The target, cryptic polo box 1 of the human kinase PLK4: TLRSITSPLVAHRLKPIRQKTKKAVVSILDSEEVCVELVKEYASQEYVKEVLQISSDGNTITIYYPNGGRGFPLADRPPSPTDNISRYSFDNLPEKYWRKYQYASRFVQLVRSK

The starting antibody Fv: VH: EVQLVQSGAEVKKPGSSVKVSCKASGGLSRMSAISWVRQAPGQGLEWMGGINLYNGKRNYAQKFQGRVTITADESTSTAYMELSSLRSEDTAVYYCARSEVLDFYLDIWGQGTLVTVSS VL: NFMLTQPHSVSESPGKTVTISCTRSSGNFGIDGAYWYQQRPGSAPTTVIYRGDERPSGVPDRFSGSIDSSSNSASLTISGLKTEDEADYYCQSVDFSRNIRVFGGGTKLTVL

Predicted starting complex, target first:
């Protein structure tokens, strides 16, 4: 099966930014890390259900599920990591996260295009 | 909820131009893109081009390169498509549609604008 | 550039299952994704599947999508066919590097 992501994203020297999309909040942090907060609406309130935090060189991916997977209310910054986190290298990122990583990569490309 | 409302039907002569508007009644996020898709009578959907509202970049299908101009006015949340050098085969319903800039599906469609090109 | 090929028409009886195929001539459906739109007569299109297998809110569970990387094809499957499913169905893919969208020729679904 061909991998949907072929090279790591590079977020070096990009200024911090936080953008809401329909399904997510994408951001570049002060640390130059890239963050994707996956959002679901429940009872007219948006909750962050899953977070992917990607190093500025794109090679380290940290994944966590706020509040034991029940979600954390959407705020002006990503929820703090909890105990149950997973960390992967780019080369060993499980297939279920490839599209989410690609989403982050597209965001970095979009920010650089401006 | 966002709705895309297009300008009314037009009848044009060959060789002229048409400019169709597409207003987003609930506003448009800068993380949006607007595409223009046409459908000739009895035919399928044909993508003409689009504009990325984040960076202003326009992209056109090769078939329409040189004849189509797509623009947007952020202050009025309105996108425009202008097609020049009209021919009878340009008779079609013209749709605008919105997508996220990071995800390419067209989730909201305008009602369509019939443009008839006849002498 | 690439083309998307769909059958011109398909038909099936109410309650049954139909699959509409879409084959991409070059590039990789799995990387660029597949999108499906339904158009009833006289109406604007609506989205039924995005990213190959996801459904927008309000689209019934009986609509599903898949991508087969080995044949470079996408499929829309509609189970439990209803007469209101009779419509034209279009697949779409994207060349992400060029920000170009391509539609297939469309498939007319008849529910008999």
């Amino acid at each position: 099966t061909l991998r949907s992501i072929t090279s790591p994203l590079v977020a070096h020297r990009l200024k911090p930014i936080r953008q809401k999309t329909k399904k997510a909040v994408v951001s570049i942090l002060d640390s130059e890390e890239v963050c994707v907060e996956l959002v679901k609406e429940y009872a007219s309130q948006e909750y962050v259900k899953e977070v992917l935090q990607i190093s500025s060189d794109g090679n380290t991916i940290t994944i966590y599920y706020p509040n034991g997977g029940r979600g954390f209310p959407l705020a002006d910054r990503p929820p703090s990591p909890t105990d149950n986190i997973s960390r992967y290298s780019f080369d060993n990122l499980p297939e279920k996260y490839w599209r989410k990583y690609q989403y982050a990569s597209r965001f970095v490309q979009l920010v650089r295009s401006k | 909820e966002v709705q895309l409302v297009q300008s009314g039907a037009e009848v044009k002569k060959p060789g002229s131009s048409v400019k169709v508007s597409c207003k987003a009644s609930g506003g448009l996020s800068r993380m949006s893109a607007i595409s223009w898709v046409r459908q000739a009578p009895g035919q399928g959907l044909e993508w003409m081009g689009g504009i990325n509202l984040y960076n202003g970049k326009r992209n056109y299908a090769q078939k329409f390169q040189g004849r189509v101009t797509i623009t947007a006015d952020e202050s009025t949340s309105t996108a425009y498509m202008e097609l020049s050098s009209l021919r009878s085969e340009d008779t079609a319903v013209y749709y605008c549609a919105r997508s996220e800039v990071l995800d390419f599906y067209l989730d909201i469609w305008g009602q369509g604008t019939l443009v008839t090109v006849s002498s | 550039n690439f083309m998307l090929t769909q059958p011109h028409s398909v038909s099936e009886s109410p309650g049954k299952t139909v699959t509409i195929s879409c084959t991409r001539s070059s590039g990789n459906f799995g990387i660029d994704g597949a999108y499906w739109y339904q158009q009833r007569p006289g109406s604007a299109p609506t989205t039924v599947i995005y990213r190959g297998d996801e459904r927008p809110s309000g689209v019934p569970d009986r609509f599903s999508g898949s991508i087969d990387s080995s044949s470079n094809s996408a499929s829309l499957t509609i189970s439990g066919l209803k007469t209101e499913d009779e419509a034209d169905y279009y697949c779409q893919s994207v060349d992400f590097s060029r920000n170009i969208r391509v539609f297939g020729g469309g498939t007319k679904l008849t529910v008999l």

The site spans the target's N-terminus, a stretch from I17 to V26, and a helix running through R99, Y103, R106 and L110 toward K114. Numbering is sequential along each chain. Binder residues carry VH or VL, and unprefixed residues are the target's. All structures and outcomes here are computed, and none is measured.

Q: The starting design is the first template, the design to beat. What follows from VH R to L at position 30 and E to Y at position 100?

A: The pair is predicted to be harmful. VH L30 removes a positive charge near K114 but only grazes Q19. VH Y100 still lies against T21 and K22, without glutamate's hydrogen bond to the K22 backbone.

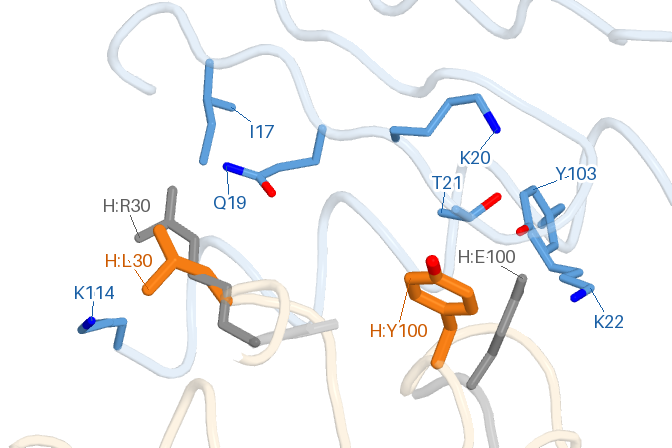
VH E to Y at position 100 and R to L at position 30, old side chains gray and new orange, with target Q19, T21, K22 and K114 in blue. Here and below, any dashes link polar atoms that lie close in one sampled model; the text goes by what most predictions agree on, which may be fewer bonds.

Q: What about VH S to Y at position 29, with VL N to L at position 28, I to D at position 31 and F to D at position 96?

A: The set is predicted to be neutral, so the template stays. VL L28 reaches T1 and VL D31 hydrogen-bonds to Q102, perhaps offsetting the lost contact between VL F96 and R106. VH Y29 finds no lasting partner.

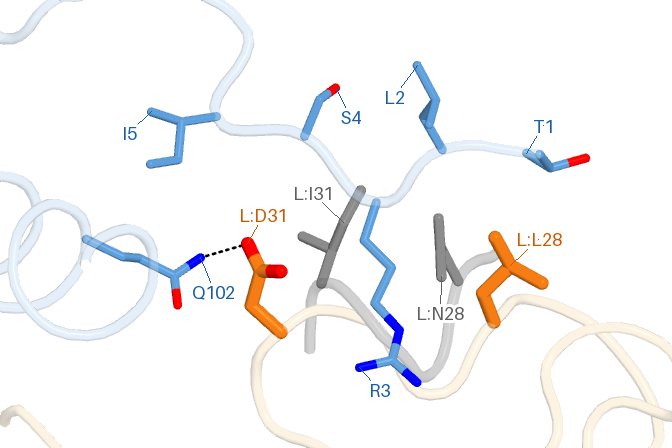
VL I to D at position 31 and N to L at position 28, with T1, S4 and Q102.

Q: How do VH E to Q at position 100 and VL F to Y at position 96 fare?

A: They are predicted to be harmless, but are not kept. Both preserve shape: VH Q100 retains the bond to the K22 backbone, which needs no charge, and VL Y96 still rests on R106.

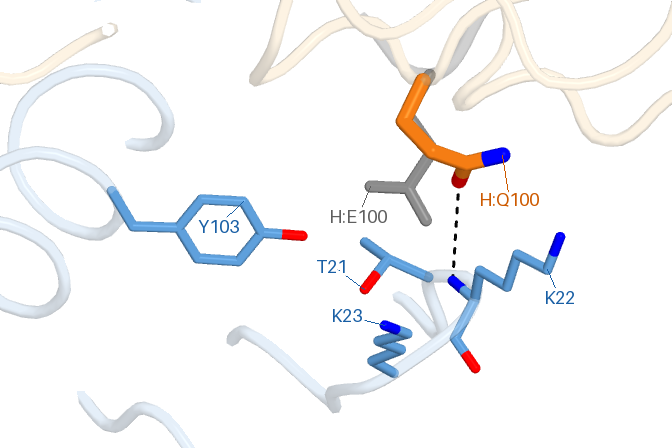
VH E to Q at position 100, with T21, K22 and Y103.

Q: What comes of VH Y to I at position 54, E to H at position 100 and Y to K at position 105, plus VL Y to V at position 50?

A: The modelled interaction gets much weaker. VH I54 keeps L110 but stops packing against K114, VH H100 bonds to Y103 instead of K22, and VL V50 loses K23. The binder also shifts, so no single replacement can be blamed.

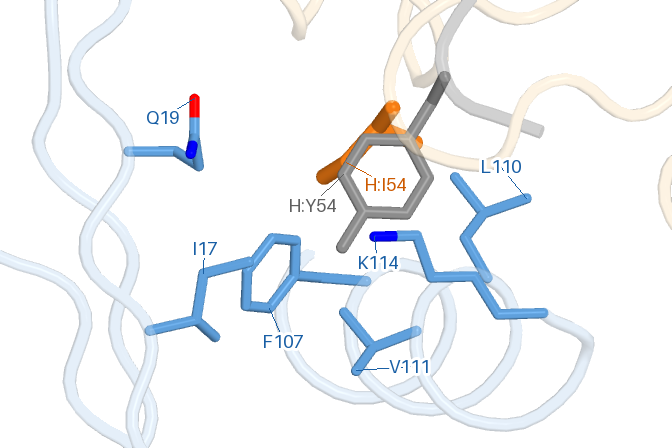
VH Y to I at position 54, with F107, L110 and K114.

Q: And VH N to E at position 52 with R to E at position 98?

A: The calculation slightly favors the pair, which enters the template. VH E52 forms a salt bridge with R106, where asparagine only brushed L110. VH E98 turns a like-charge encounter with K22 into another salt bridge. Acids plausibly suit these basic neighbors.

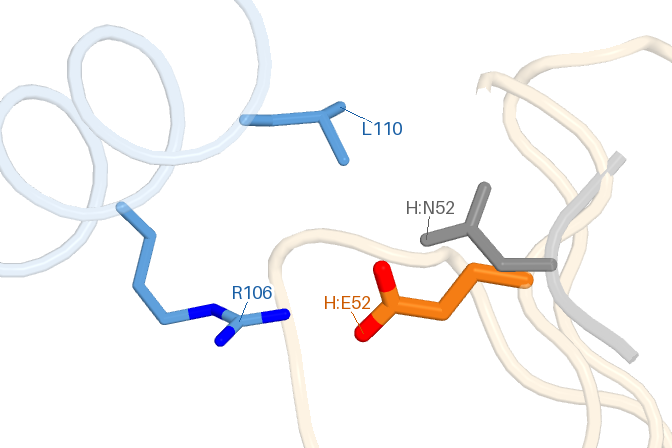
VH N to E at position 52, with R106 and L110.

Q: What happens with VH M to H at position 31 and VL E to H at position 54?

A: They are predicted to be strongly deleterious. The binder can no longer be placed reliably, so its new contacts are unknown. In the template VH M31 lies against Q19 and L110 while VL E54 has no stable partner, suggesting that the flexible, nonpolar methionine is the greater loss.

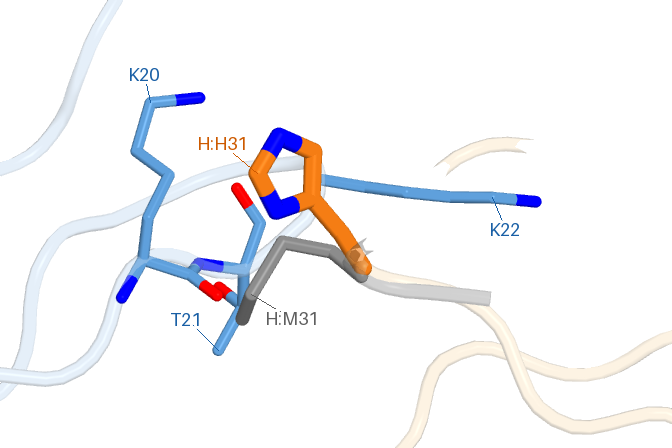
VH M to H at position 31, the old binder overlaid on the new pose, with K20, T21 and K22.

Q: What of VH E to Y at position 98 and Y to Q at position 105, with VL R to Q at position 51 and D to Q at position 53?

A: The modelled interaction hardly changes, and the template stands. VH Y98 gives up the K22 salt bridge, but VH E1 forms one instead, possibly compensating. VL Q51 still touches R99, and the other two positions had only marginal contacts to lose.

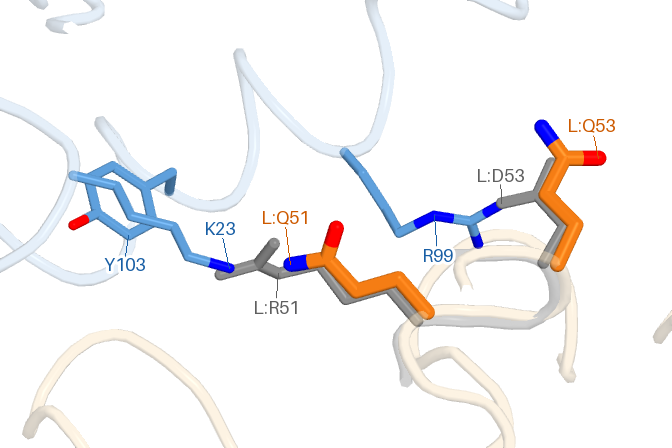
VL R to Q at position 51 and D to Q at position 53, with K23, R99 and Y103.

Q: How does the design take VH F to D at position 104 and VL R to W at position 51?

A: This round is disfavored by the calculation. VH D104 trades packing against R106 for a salt bridge, and VL W51 spreads beyond R99 to K23, L38, K100 and Y103. These apparent gains do not explain the result, though VL Y50 loses its hydrogen bond to K23.

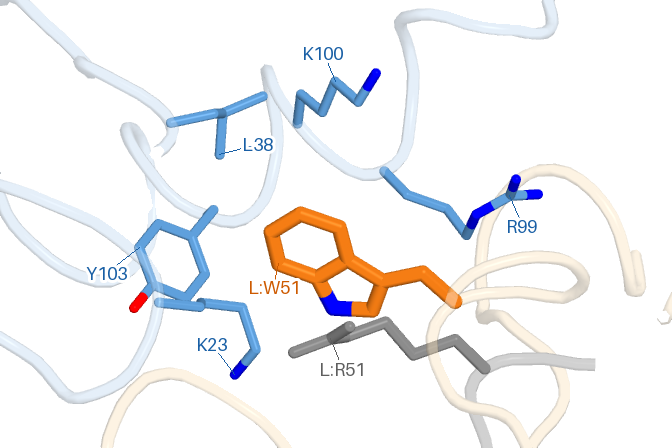
VL R to W at position 51, with K23, L38, R99, K100 and Y103.

Q: What about VH R to K at position 30 and VL E to K at position 54?

A: The modelled interaction gets weaker. VH K30 sits near K114, where arginine only skimmed Q19, and VL position 54 remains unengaged. Greater net positive charge facing a basic site may be the cost.

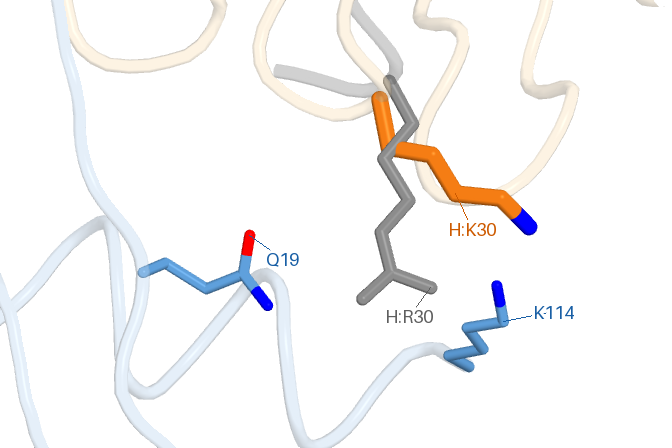
VH R to K at position 30, with Q19 and K114.

Q: What do VH K to R at position 57 and E to D at position 100 bring?

A: They are predicted to be beneficial, and both join the template. The shorter VH D100 keeps hydrogen bonds to T21 and Y103 while releasing the K22 backbone. VH position 57 has no stable contact either way. A compact acid may fit more easily, but the contacts show no clear cause.

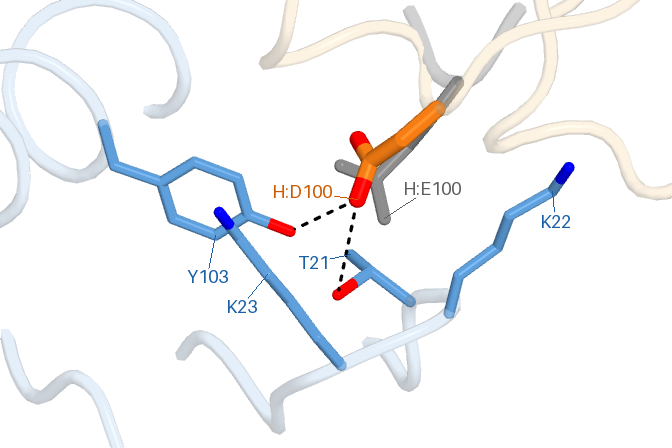
VH E to D at position 100, with T21, K22 and Y103.

Q: What if VH R to K at position 30 comes with VL N to R at position 99?

A: The predicted effect is neutral, and neither is kept. VH position 30 stays positive beside K114, while VL position 99 swaps a glancing contact with R106 for equally faint ones with Q109 and L110. The salt bridge from VH E98 to K22 disappears.

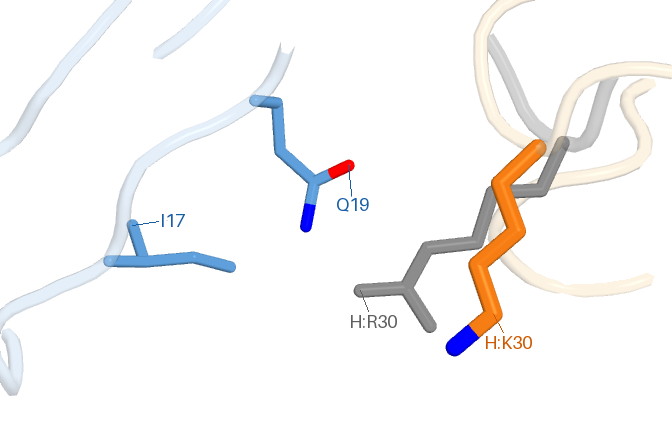
VH R to K at position 30, with I17 and Q19.

Q: How do VH S to E at position 32 and VL I to K at position 31 fare?

A: Together they are predicted to be harmful. VL K31 leaves isoleucine's nonpolar partners, I5 and W98, for R3 and S4, and VH E32 scarcely reaches K22. VH M31 also slips off L110, which may contribute.

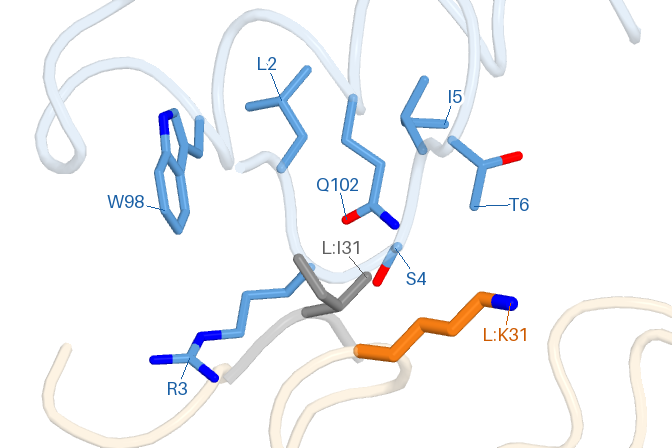
VL I to K at position 31, with R3, S4, I5 and W98.

Q: And VH Y to L at position 54 with E to R at position 98?

A: The calculation strongly disfavors them. VH L54 holds L110 but loses K114, and VH R98 cannot form the K22 salt bridge. Since earlier rounds tolerate losing that bridge, the missing tyrosine is the likelier cause, though it is not isolated.

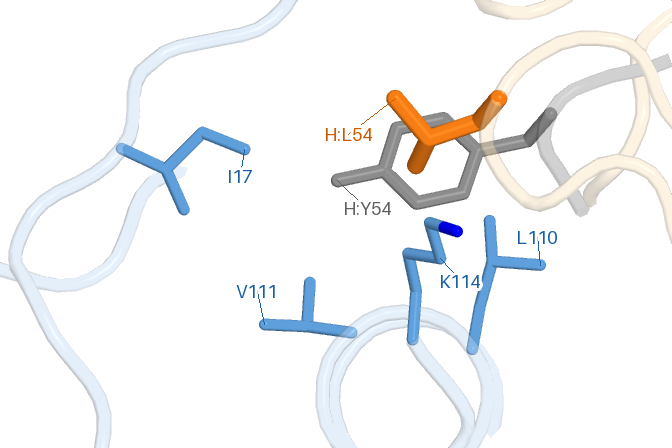
VH Y to L at position 54, with I17, L110 and K114.

Q: What follows from VL G to L at position 30, I to K at position 31, V to G at position 94 and N to R at position 99?

A: The modelled interaction gets stronger, and all four are kept. Unlike glycine, VL L30 rests on T1 and bonds through its backbone to target R99. VL K31 retains I5 and Q102 and adds its own backbone bond to that arginine. VL G94 has no stable contact, and VL R99 only brushes the helix. Given the earlier result with VL K31, its effect probably depends on the accompanying replacements.

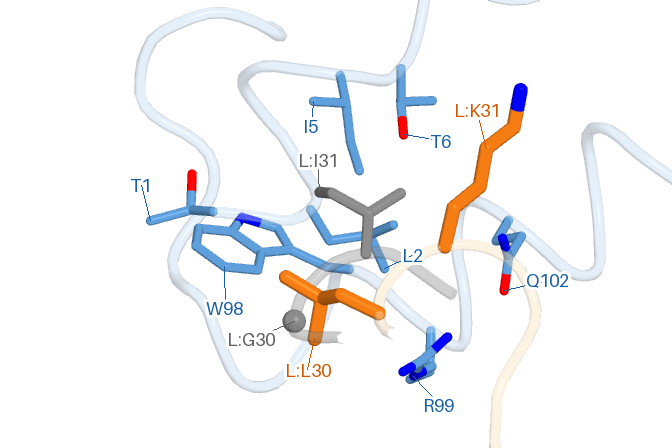
VL I to K at position 31 and G to L at position 30, with target T1, I5, R99 and Q102.

This gives the best design, predicted to be far better than the start: VH: EVQLVQSGAEVKKPGSSVKVSCKASGGLSRMSAISWVRQAPGQGLEWMGGIELYNGRRNYAQKFQGRVTITADESTSTAYMELSSLRSEDTAVYYCAESDVLDFYLDIWGQGTLVTVSS VL: NFMLTQPHSVSESPGKTVTISCTRSSGNFLKDGAYWYQQRPGSAPTTVIYRGDERPSGVPDRFSGSIDSSSNSASLTISGLKTEDEADYYCQSGDFSRRIRVFGGGTKLTVL

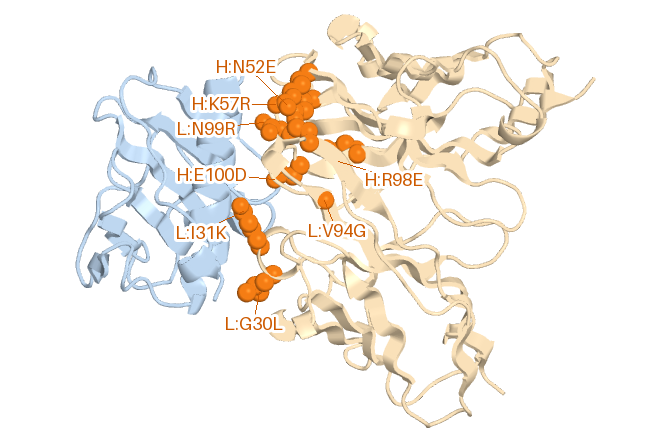
The final complex, target pale blue and binder pale orange, with side chains that differ from the start as orange spheres.

The predictions favor a nonpolar core around F107 and L110, supplied by VH M31, Y54, V101 and L102. Methionine at VH 31 and an aromatic ring at VH 54 appear worth preserving, although neither is replaced alone. Around the core, they favor acids at VH 98 and 107 facing K22, a compact hydrogen-bonding residue at VH 100 beside Y103, and a loop at VL 30 and 31 that packs against the target's N-terminus while offering its backbone to target R99 and Q102. They argue against rings at VH 100, tryptophan at VL 51 and lysine at VL 54, each seen only in combination. Extra contacts alone do not ensure a stronger predicted interaction.